The surface covered by the binder on this target is mostly greasy: a proline-rich loop, the edge of a neighboring strand and one face of a helix, with a few charged residues around the rim. The target is the chemotaxis protein CheW from a Pyrinomonadaceae bacterium; CheW proteins are adaptors that help link chemoreceptors to the kinase CheA. The binder is a 70-residue minibinder built from helices. Everything said here about structure and binding is calculated, and none of it has been measured.

Target sequence: MNDQMLSGQHPPLNDTREAGSFRDDPSRERQPETTRKLQLLSVGSLVLGIFEDEIATIAEWRRPTPLPHAPLAVLGVVSIQGRILTVLDPLYLFGETSTPLGFPFEIQVALRGDEQIALAVENTGETLDLAPRDIQPPLETLIRVVGGIFHYGDQRVNVIQVKELFPAALRGRERRRRRF

Starting binder sequence: MKEIMRYFAKFSSPEDLKVVLAIYKRFLKEAKSQDDPDEEQIKILEEVIEILEYLISKRNYPKFFDEEFQ

Predicted starting complex, target first:
Amino acid sequence: MNDQMLSGQHPPLNDTREAGSFRDDPSRERQPETTRKLQLLSVGSLVLGIFEDEIATIAEWRRPTPLPHAPLAVLGVVSIQGRILTVLDPLYLFGETSTPLGFPFEIQVALRGDEQIALAVENTGETLDLAPRDIQPPLETLIRVVGGIFHYGDQRVNVIQVKELFPAALRGRERRRRRF
Amino acid sequence: MKEIMRYFAKFSSPEDLKVVLAIYKRFLKEAKSQDDPDEEQIKILEEVIEILEYLISKRNYPKFFDEEFQ
Repeated sequence: MNDQMLSGQHPPLNDTREAGSFRDDPSRERQPETTRKLQLLSVGSLVLGIFEDEIATIAEWRRPTPLPHAPLAVLGVVSIQGRILTVLDPLYLFGETSTPLGFPFEIQVALRGDEQIALAVENTGETLDLAPRDIQPPLETLIRVVGGIFHYGDQRVNVIQVKELFPAALRGRERRRRRF
Repeated sequence: MKEIMRYFAKFSSPEDLKVVLAIYKRFLKEAKSQDDPDEEQIKILEEVIEILEYLISKRNYPKFFDEEFQ
């Protein structure tokens, strides 16, 4: 079978059109990498990415009930679909400063898992299909909550390690030992 | 501390108070584990926990709610 000799196909002129990578794989269209859907979220100047399989639901903002003397990353609690969730402020987590009074959070992103948390954000963005190779390792200076990064247009997307959110909110920047 | 008791007394459900108590216990654990713990914050969190335990016990029969104080 001479797949290469279809009618109208002459050897390329001296340029390498289509990258010239005909070796052994013009028919390798069945090699899709496994992808996951990443939900983009924005809050202030941050662009966050959370995989859809880690999101339980996205809800309209309801002002959290404050918890007296809670860590500053904790905005309070909210009931979503009958579950009480701790609402975390990603602006504090990333900057360790208080969020301005009256900041216009618009959405709570309720996360799957036993930690019963939600993130406060301003907007949902696109959903992206990403393969592991599309995500770069986090910068050494980034907080542990960031499990990976990539650039989407002119913005850096911070891919969130969901399991690190609650510890980060509770300890600020210091990491807990986990040898119990 | 009466302000805090008044605040949480508005919670109508003992189950909601139990969830909030568990949250404050996690706050306390973290506050104690820091390299330079804020002792004033720790005392405040302990007092909030005692208030929540009191409110829960008044609304439910006496019962050991959490035995993870070790």

On the target, the loop from T65 to V74 supplies L67, P68, H69, A70 and P71. Strand residues V77, I84 and T86 lie beside it, and F166, P167 and L170 come from a helix. The charges are unevenly spread: D114 and E115 are acidic, while R171 is basic.

On the binder, helix 2 runs through the middle of the interface. Its F27 touches L67, A70, P71, V74 and L170, and Y24 rests on L67 while hydrogen-bonding to the backbone of P68. Helix 1 brings Y7 and F8 to P68, and helix 3 brings I44 to H69. Each trial below changes the parent, meaning the best design so far, and a variant becomes the new parent only if its prediction improves.

Trial 1 makes the replacement F27Y in the middle of helix 2. F27 is the binder's broadest contact, lying against L67, A70, P71, V74 and L170, all of them nonpolar. Tyrosine keeps the ring and adds a hydroxyl. Predicted affinity is far lower, and the parent stays. The model gives no reliable placement for Y27, so its new contacts can't be read. A likely reason is that the added polar group is poorly suited to such a greasy pocket.

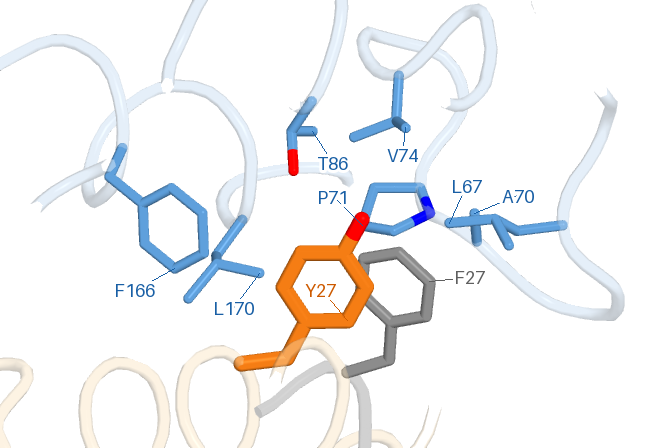
Close-up of F27Y with target residues L67, A70, P71, V74, T86, F166 and L170; the old side chain is gray, the new one orange and the target's residues blue. These views use one predicted model apiece and draw its polar contacts as dashes; the description keeps to bonds found in a majority of the models.

Trial 2 makes the replacement I23V, one helical turn before F27. I23 only grazes L67, V77 and T86 on the target. Valine has the same branched, nonpolar character with one carbon fewer. Predicted binding is improved, and I23V is carried into the new parent. V23 now sits firmly against V77, and the binder's R26 gains a contact with Q116. The smaller side chain probably fits this spot more closely.

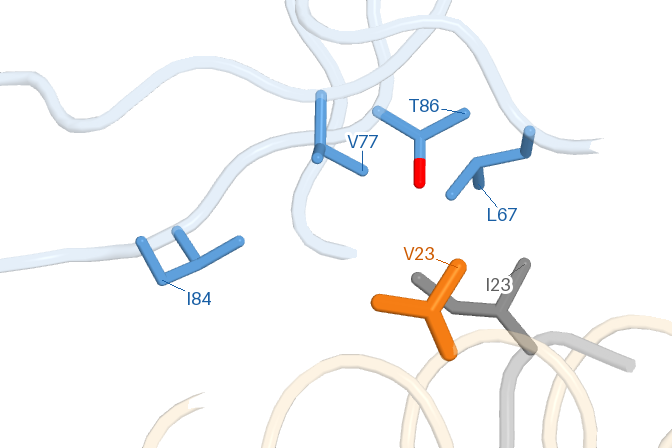
Close-up of I23V with target residues L67, V77, I84 and T86.

Trial 3 makes the replacement E30M, near the end of helix 2. In the parent, E30 lies along F166, P167 and L170, with its negative charge close to the target's E115. Methionine is similar in length but uncharged. The replacement is predicted to weaken binding, so the parent stays. M30 keeps all three of the old contacts, and R26 moves against E115, while the binder's Q34 loses its contact with L170. Removing a like-charge clash might be expected to help, and these contacts don't clearly show why it doesn't here.

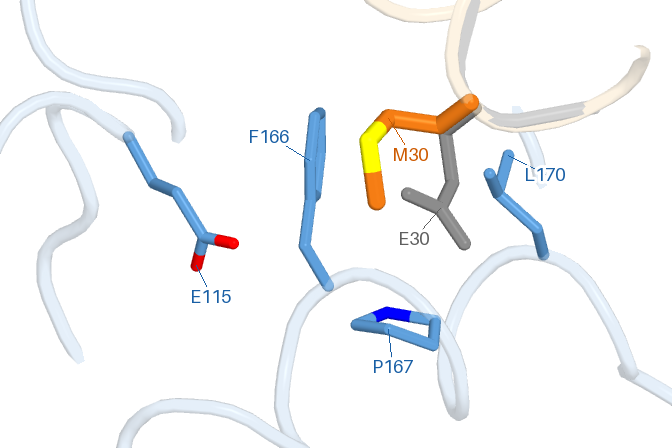
Close-up of E30M with target residues E115, F166, P167 and L170.

Trial 4 combines Y7V on helix 1, Y24W on helix 2 and Q41V on helix 3. Y7 rests on P68 and hydrogen-bonds to the backbone of P66. Y24 touches L67 and bonds to the backbone of P68. Q41 bonds to the backbone of L170. The set is predicted to be very harmful, and the parent is kept. None of the three new side chains has a dependable modelled position. Two of the replacements, Y7V and Q41V, remove any side-chain hydrogen bonding, which may contribute, but the trial can't divide the blame.

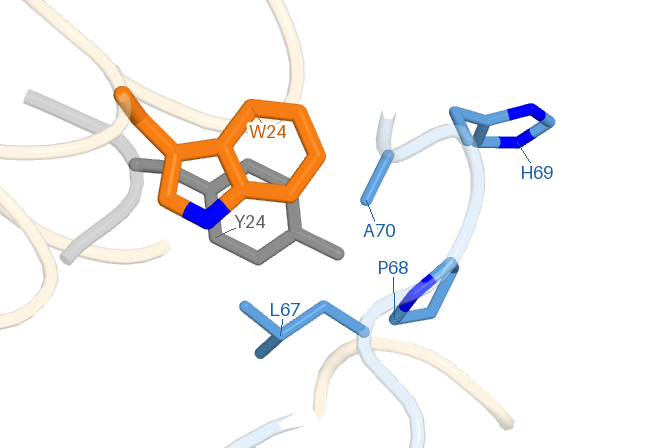
Close-up of Y24W with target residues L67, P68, H69 and A70.

Trial 5 makes the replacement V19Y, toward the start of helix 2. V19 is a compact side chain resting on the target's I84. Tyrosine is much larger and carries a hydroxyl. Predicted affinity decreases sharply, and the parent is unchanged. Y19 can't be placed with any assurance, so there are no new contacts to interpret. The simplest inference is one of size: there may be too little room here for a bulky ring.

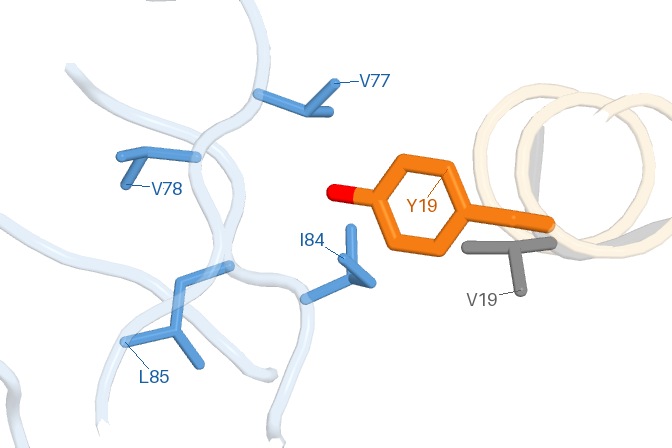
Close-up of V19Y, laid onto the earlier design's pose, with target residues V77, V78, I84 and L85.

Trial 6 combines Y7F, R26N and Q41I. Y7 has its contact with P68 and its bond to the backbone of P66. R26, on helix 2, lies against Q116 and F166. Q41 bonds to the backbone of L170. Predicted binding is greatly reduced, and the parent stays. F7 still rests on P68 but has lost the bond; N26 keeps F166 but not Q116; I41 makes no lasting contact. Q34 also loses its bond to the backbone of P167 and its contact with L170. The loss of several polar contacts is a plausible cause, though no single replacement can be singled out.

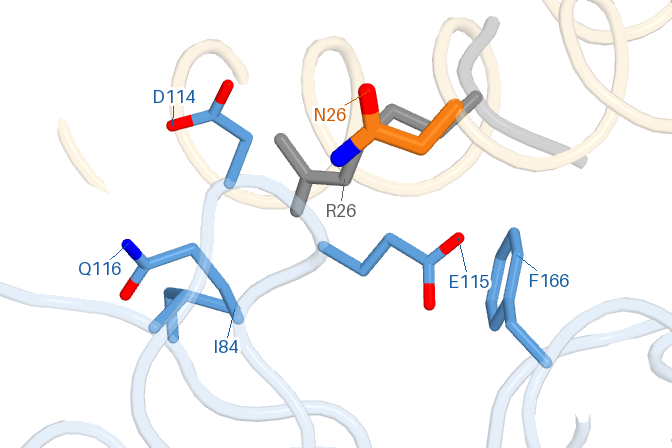
Close-up of R26N with target residues I84, D114, E115, Q116 and F166.

Trial 7 combines F8V on helix 1, R26F on helix 2 and I44S on helix 3. F8 rests on P68, R26 on Q116 and F166, and I44 on H69. The set trades an aromatic for a smaller aliphatic, a positive charge for a ring, and a greasy side chain for a small polar one. Predicted affinity is much lower, so nothing is carried forward. The model is unsure where any of the three new side chains goes. Less nonpolar surface at positions 8 and 44 may be part of the reason, but the replacements were made together.

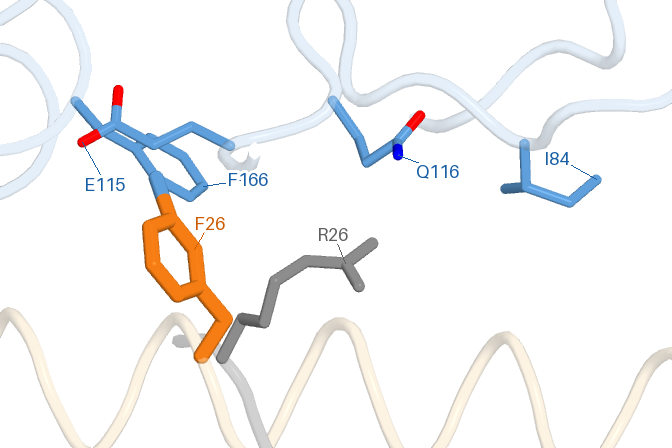
Close-up of R26F with target residues I84, E115, Q116 and F166.

Trial 8 returns to position 44 with a single replacement, I44F. I44 rests on the target's H69, and phenylalanine offers a larger, flat nonpolar surface to the same neighbor. The replacement is predicted to be harmful, and the parent stays. F44 keeps its contact with H69, and the binder's I4 even gains one with P68. The listed contacts therefore don't explain the loss; more contact doesn't always mean a better prediction.

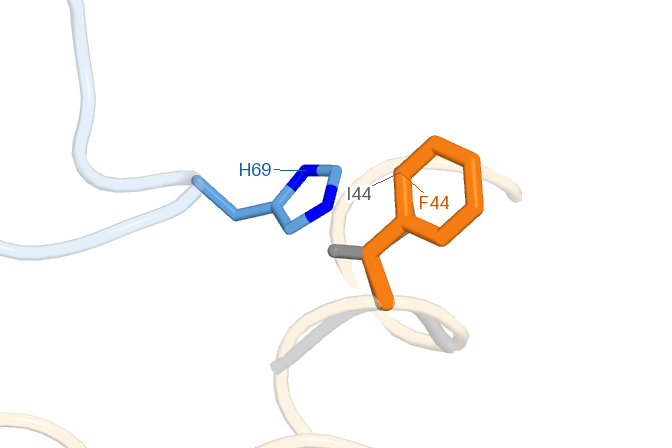
Close-up of I44F with target residue H69.

Trial 9 makes the replacement L45F, next door on helix 3. L45 has only a slight touch on H69. Phenylalanine is again larger and aromatic. This one is predicted to strengthen binding, and L45F joins I23V in the new parent. F45 now lies against P71 and L170, two nonpolar target residues that L45 did not reach. The larger ring probably buries more greasy surface between the target's loop and its helix.

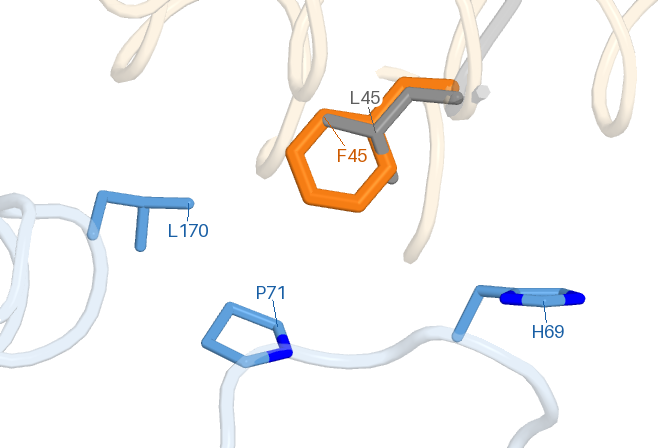
Close-up of L45F with target residues H69, P71 and L170.

Trial 10 combines V19E on helix 2 with Q34Y and D36E in the loop that follows it. V19 rests on I84. Q34 bonds to the backbone of P167 and to R175, and also touches R171. D36 uses its own backbone to hydrogen-bond to R175. Predicted binding is far weaker, and the parent is kept. The whole pose changes: E19 lies against P68, Y34 against Q81 and G82, and E36 has no stable partner. A negative charge replacing a nonpolar side chain beside I84 may be one cause, but with three replacements and a shifted pose this remains a guess.

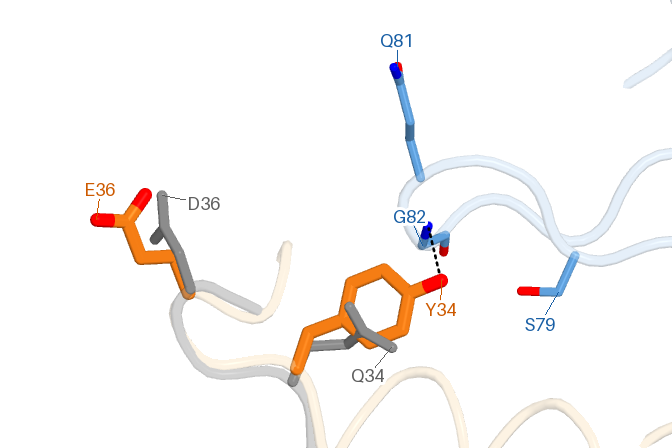
Close-up of Q34Y and D36E, with the old binder laid onto the new pose, and target residues S79, Q81 and G82.

Trial 11 makes the replacement D36V alone. In the parent, D36 meets the target only through its backbone hydrogen bond to R175. Valine removes the negative charge and shortens nothing else of note in the contacts. Predicted affinity is essentially unchanged, so the parent stays as it is. V36 makes no lasting contact with the target, and the bond to R175 is gone. That bond, out at the edge, probably contributes little.

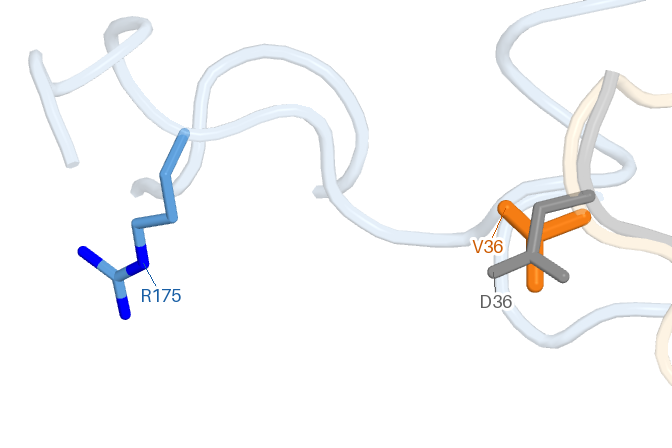
Close-up of D36V with target residue R175.

Trial 12 combines I4V on helix 1 with V19A and E30M on helix 2. I4 rests on H69 and V19 on I84. E30 lies along F166, P167 and L170, with its charge near E115. Each replacement leaves a side chain that is smaller or uncharged. Predicted affinity is higher, and all three enter the new parent. V4 now only skims P68 and H69, A19 keeps I84, and M30 keeps its three contacts, while the binder's M1 gains H69. E30M looked unfavorable alone in an earlier parent, so its surroundings may matter; removing the like charge near E115 may help here, but the gain belongs to the set.

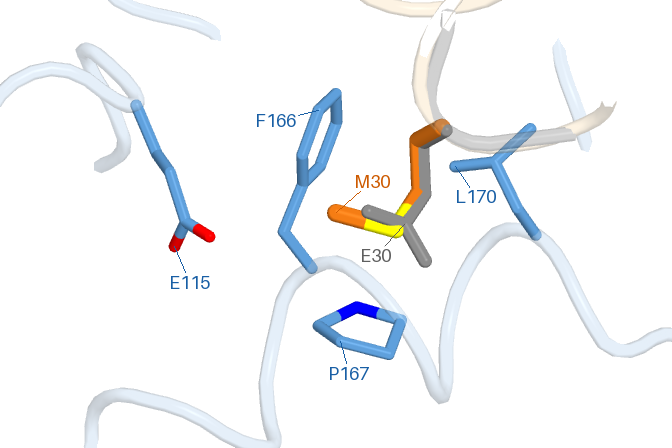
Close-up of E30M with target residues E115, F166, P167 and L170.

Trial 13 combines F8H, R26F and F45W. F8 rests on P68, R26 on Q116 and F166, and F45 on P71 and L170. The set is predicted to be severely harmful, and the parent stays. H8 only brushes P68. F26 touches E115 and F166 but has lost Q116. W45 keeps P71 and L170 and adds a bond to the backbone of H69, while Q34 gains L170. Losing R26's positive charge near acidic E115 is a possible reason, though the trial doesn't isolate it.

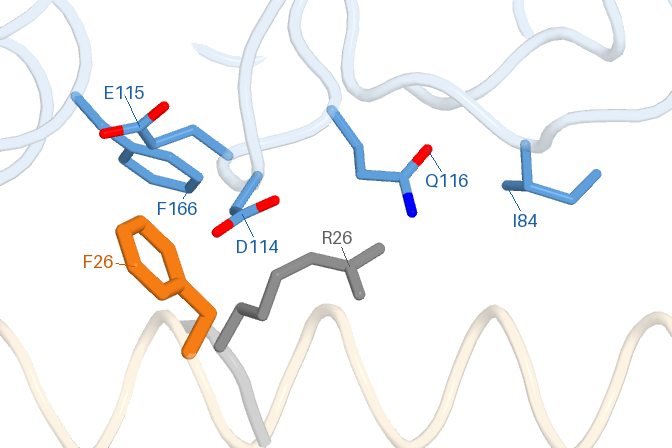
Close-up of R26F with target residues I84, D114, E115, Q116 and F166.

Trial 14 makes the replacement F27K. In this parent, F27 reaches L67, A70, P71, V74, T86 and F166. Lysine is long and flexible, with a positive charge at its tip. Predicted affinity drops steeply, and the parent is unchanged. K27 has no trustworthy modelled position. As with the tyrosine tried here, the likely problem is polarity in a mostly nonpolar pocket, this time as a full charge.

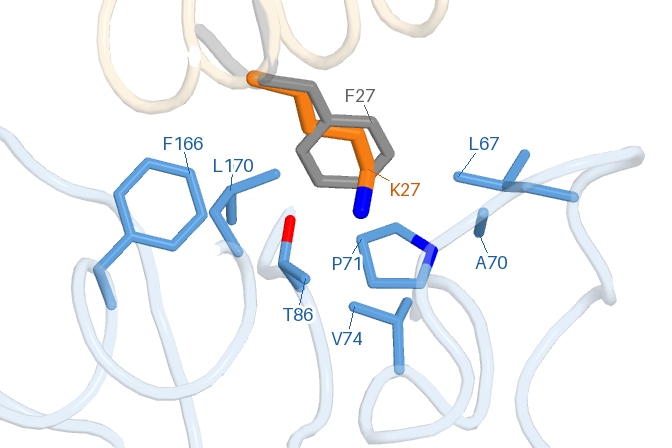
Close-up of F27K, laid onto the earlier design's pose, with target residues L67, A70, P71, V74, T86, F166 and L170.

Trial 15 combines M1T, Y7N and V20L. M1, at the binder's very start, rests on H69. Y7 has P68 and its bond to the backbone of P66, and V20, on helix 2, sits against L67. Predicted binding is reduced, and the parent stays. T1 keeps H69 and adds a hydrogen bond to it, but N7 has no lasting contact and L20 only grazes L67 and V77. M5 gains P68 while F8 loses it. The loss of Y7's aromatic ring from the proline loop may matter most, but that is an inference from a bundle.

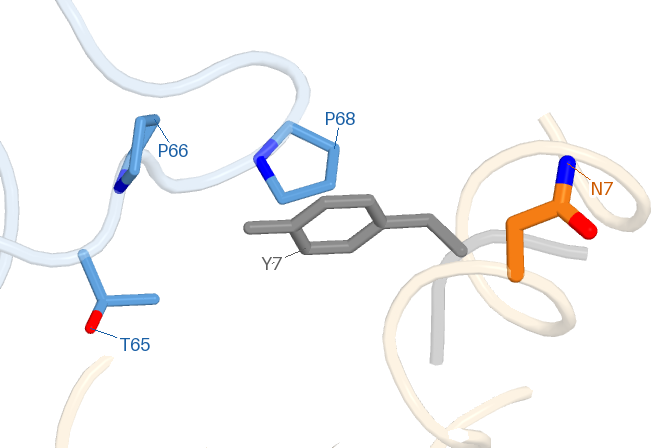
Close-up of Y7N with target residues T65, P66 and P68.

Trial 16 makes the replacement M1Y alone. M1 is a flexible, nonpolar side chain lying against H69; tyrosine is bulkier and more rigid. The replacement is predicted to weaken binding, and the parent stays. Y1 settles into no lasting contact, so the touch on H69 is lost, which probably accounts for at least part of the result.

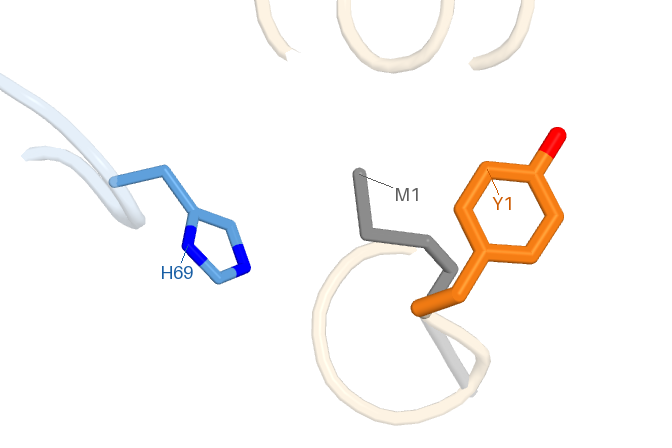
Close-up of M1Y with target residue H69.

Trial 17 combines F11M, Q34R and D35E, all in loops. F11 just reaches T65, Q34 lightly touches P167, L170 and R171, and D35 has no steady contact. Predicted affinity is lower, and the parent is retained. M11 loses T65, and E35 remains without a partner. R34 gains a bond to the backbone of L170 and lies against R171. Two positive charges side by side may offset that gain, though the three replacements can't be separated.

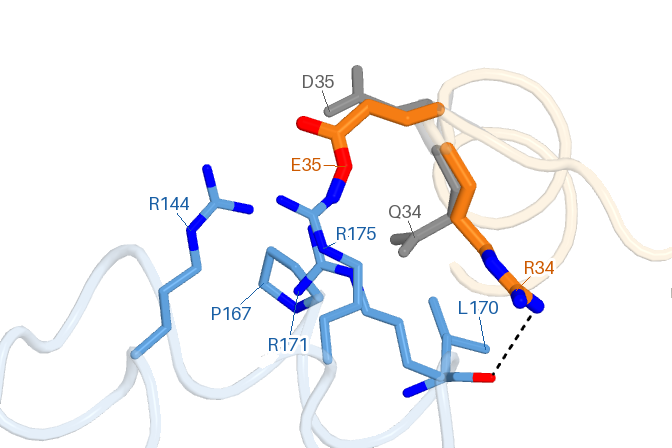
Close-up of Q34R and D35E with target residues R144, P167, L170, R171 and R175.

The best design is therefore the parent set in trial 12. It differs from the start by I4V, V19A, I23V, E30M and L45F, and its predicted affinity is far higher than the starting design's.

Final binder sequence: MKEVMRYFAKFSSPEDLKAVLAVYKRFLKMAKSQDDPDEEQIKIFEEVIEILEYLISKRNYPKFFDEEFQ

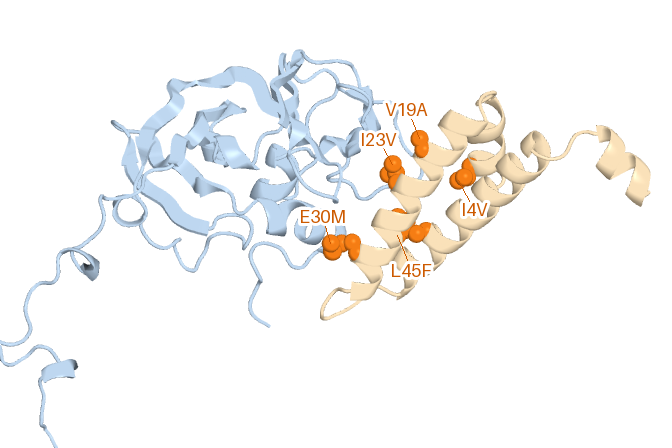
The whole final complex, with the target pale blue, the binder pale orange and the side chains that differ from the start shown as orange spheres.

What does this target want from a binder? The predictions favor a nonpolar core with helix 2 at its center. Position 27 has the clearest requirement: phenylalanine, facing L67, A70, P71, V74 and F166, since both tyrosine and lysine alone are predicted to be very costly. Beside it, position 23 favors compact valine against V77. Position 19 also seems to want something small next to I84: tyrosine alone does badly, while alanine appears in an improved set.

Helix 3 adds a second nonpolar contact. Phenylalanine at 45 is favored against P71 and L170, yet the same residue at 44 is not, so extra bulk helps only in the right place. Methionine at 30 suits F166, P167 and L170 in the final design, but its value seems to depend on the rest of the binder.

Around this core, the predictions favor keeping Y7 and F8 on the proline loop, Q41 as a hydrogen-bonding side chain, and R26 near the acidic stretch. Every set that changed them did worse, but always in company, so the evidence is weaker. Y24 was changed only once, also within a set. M1 is better kept than replaced by tyrosine. At the edge, D36 seems free to vary, while changes at Q34 have appeared only in sets that lost ground. The main things to avoid are polar or charged groups facing the greasy center, and large side chains where the fit is already close.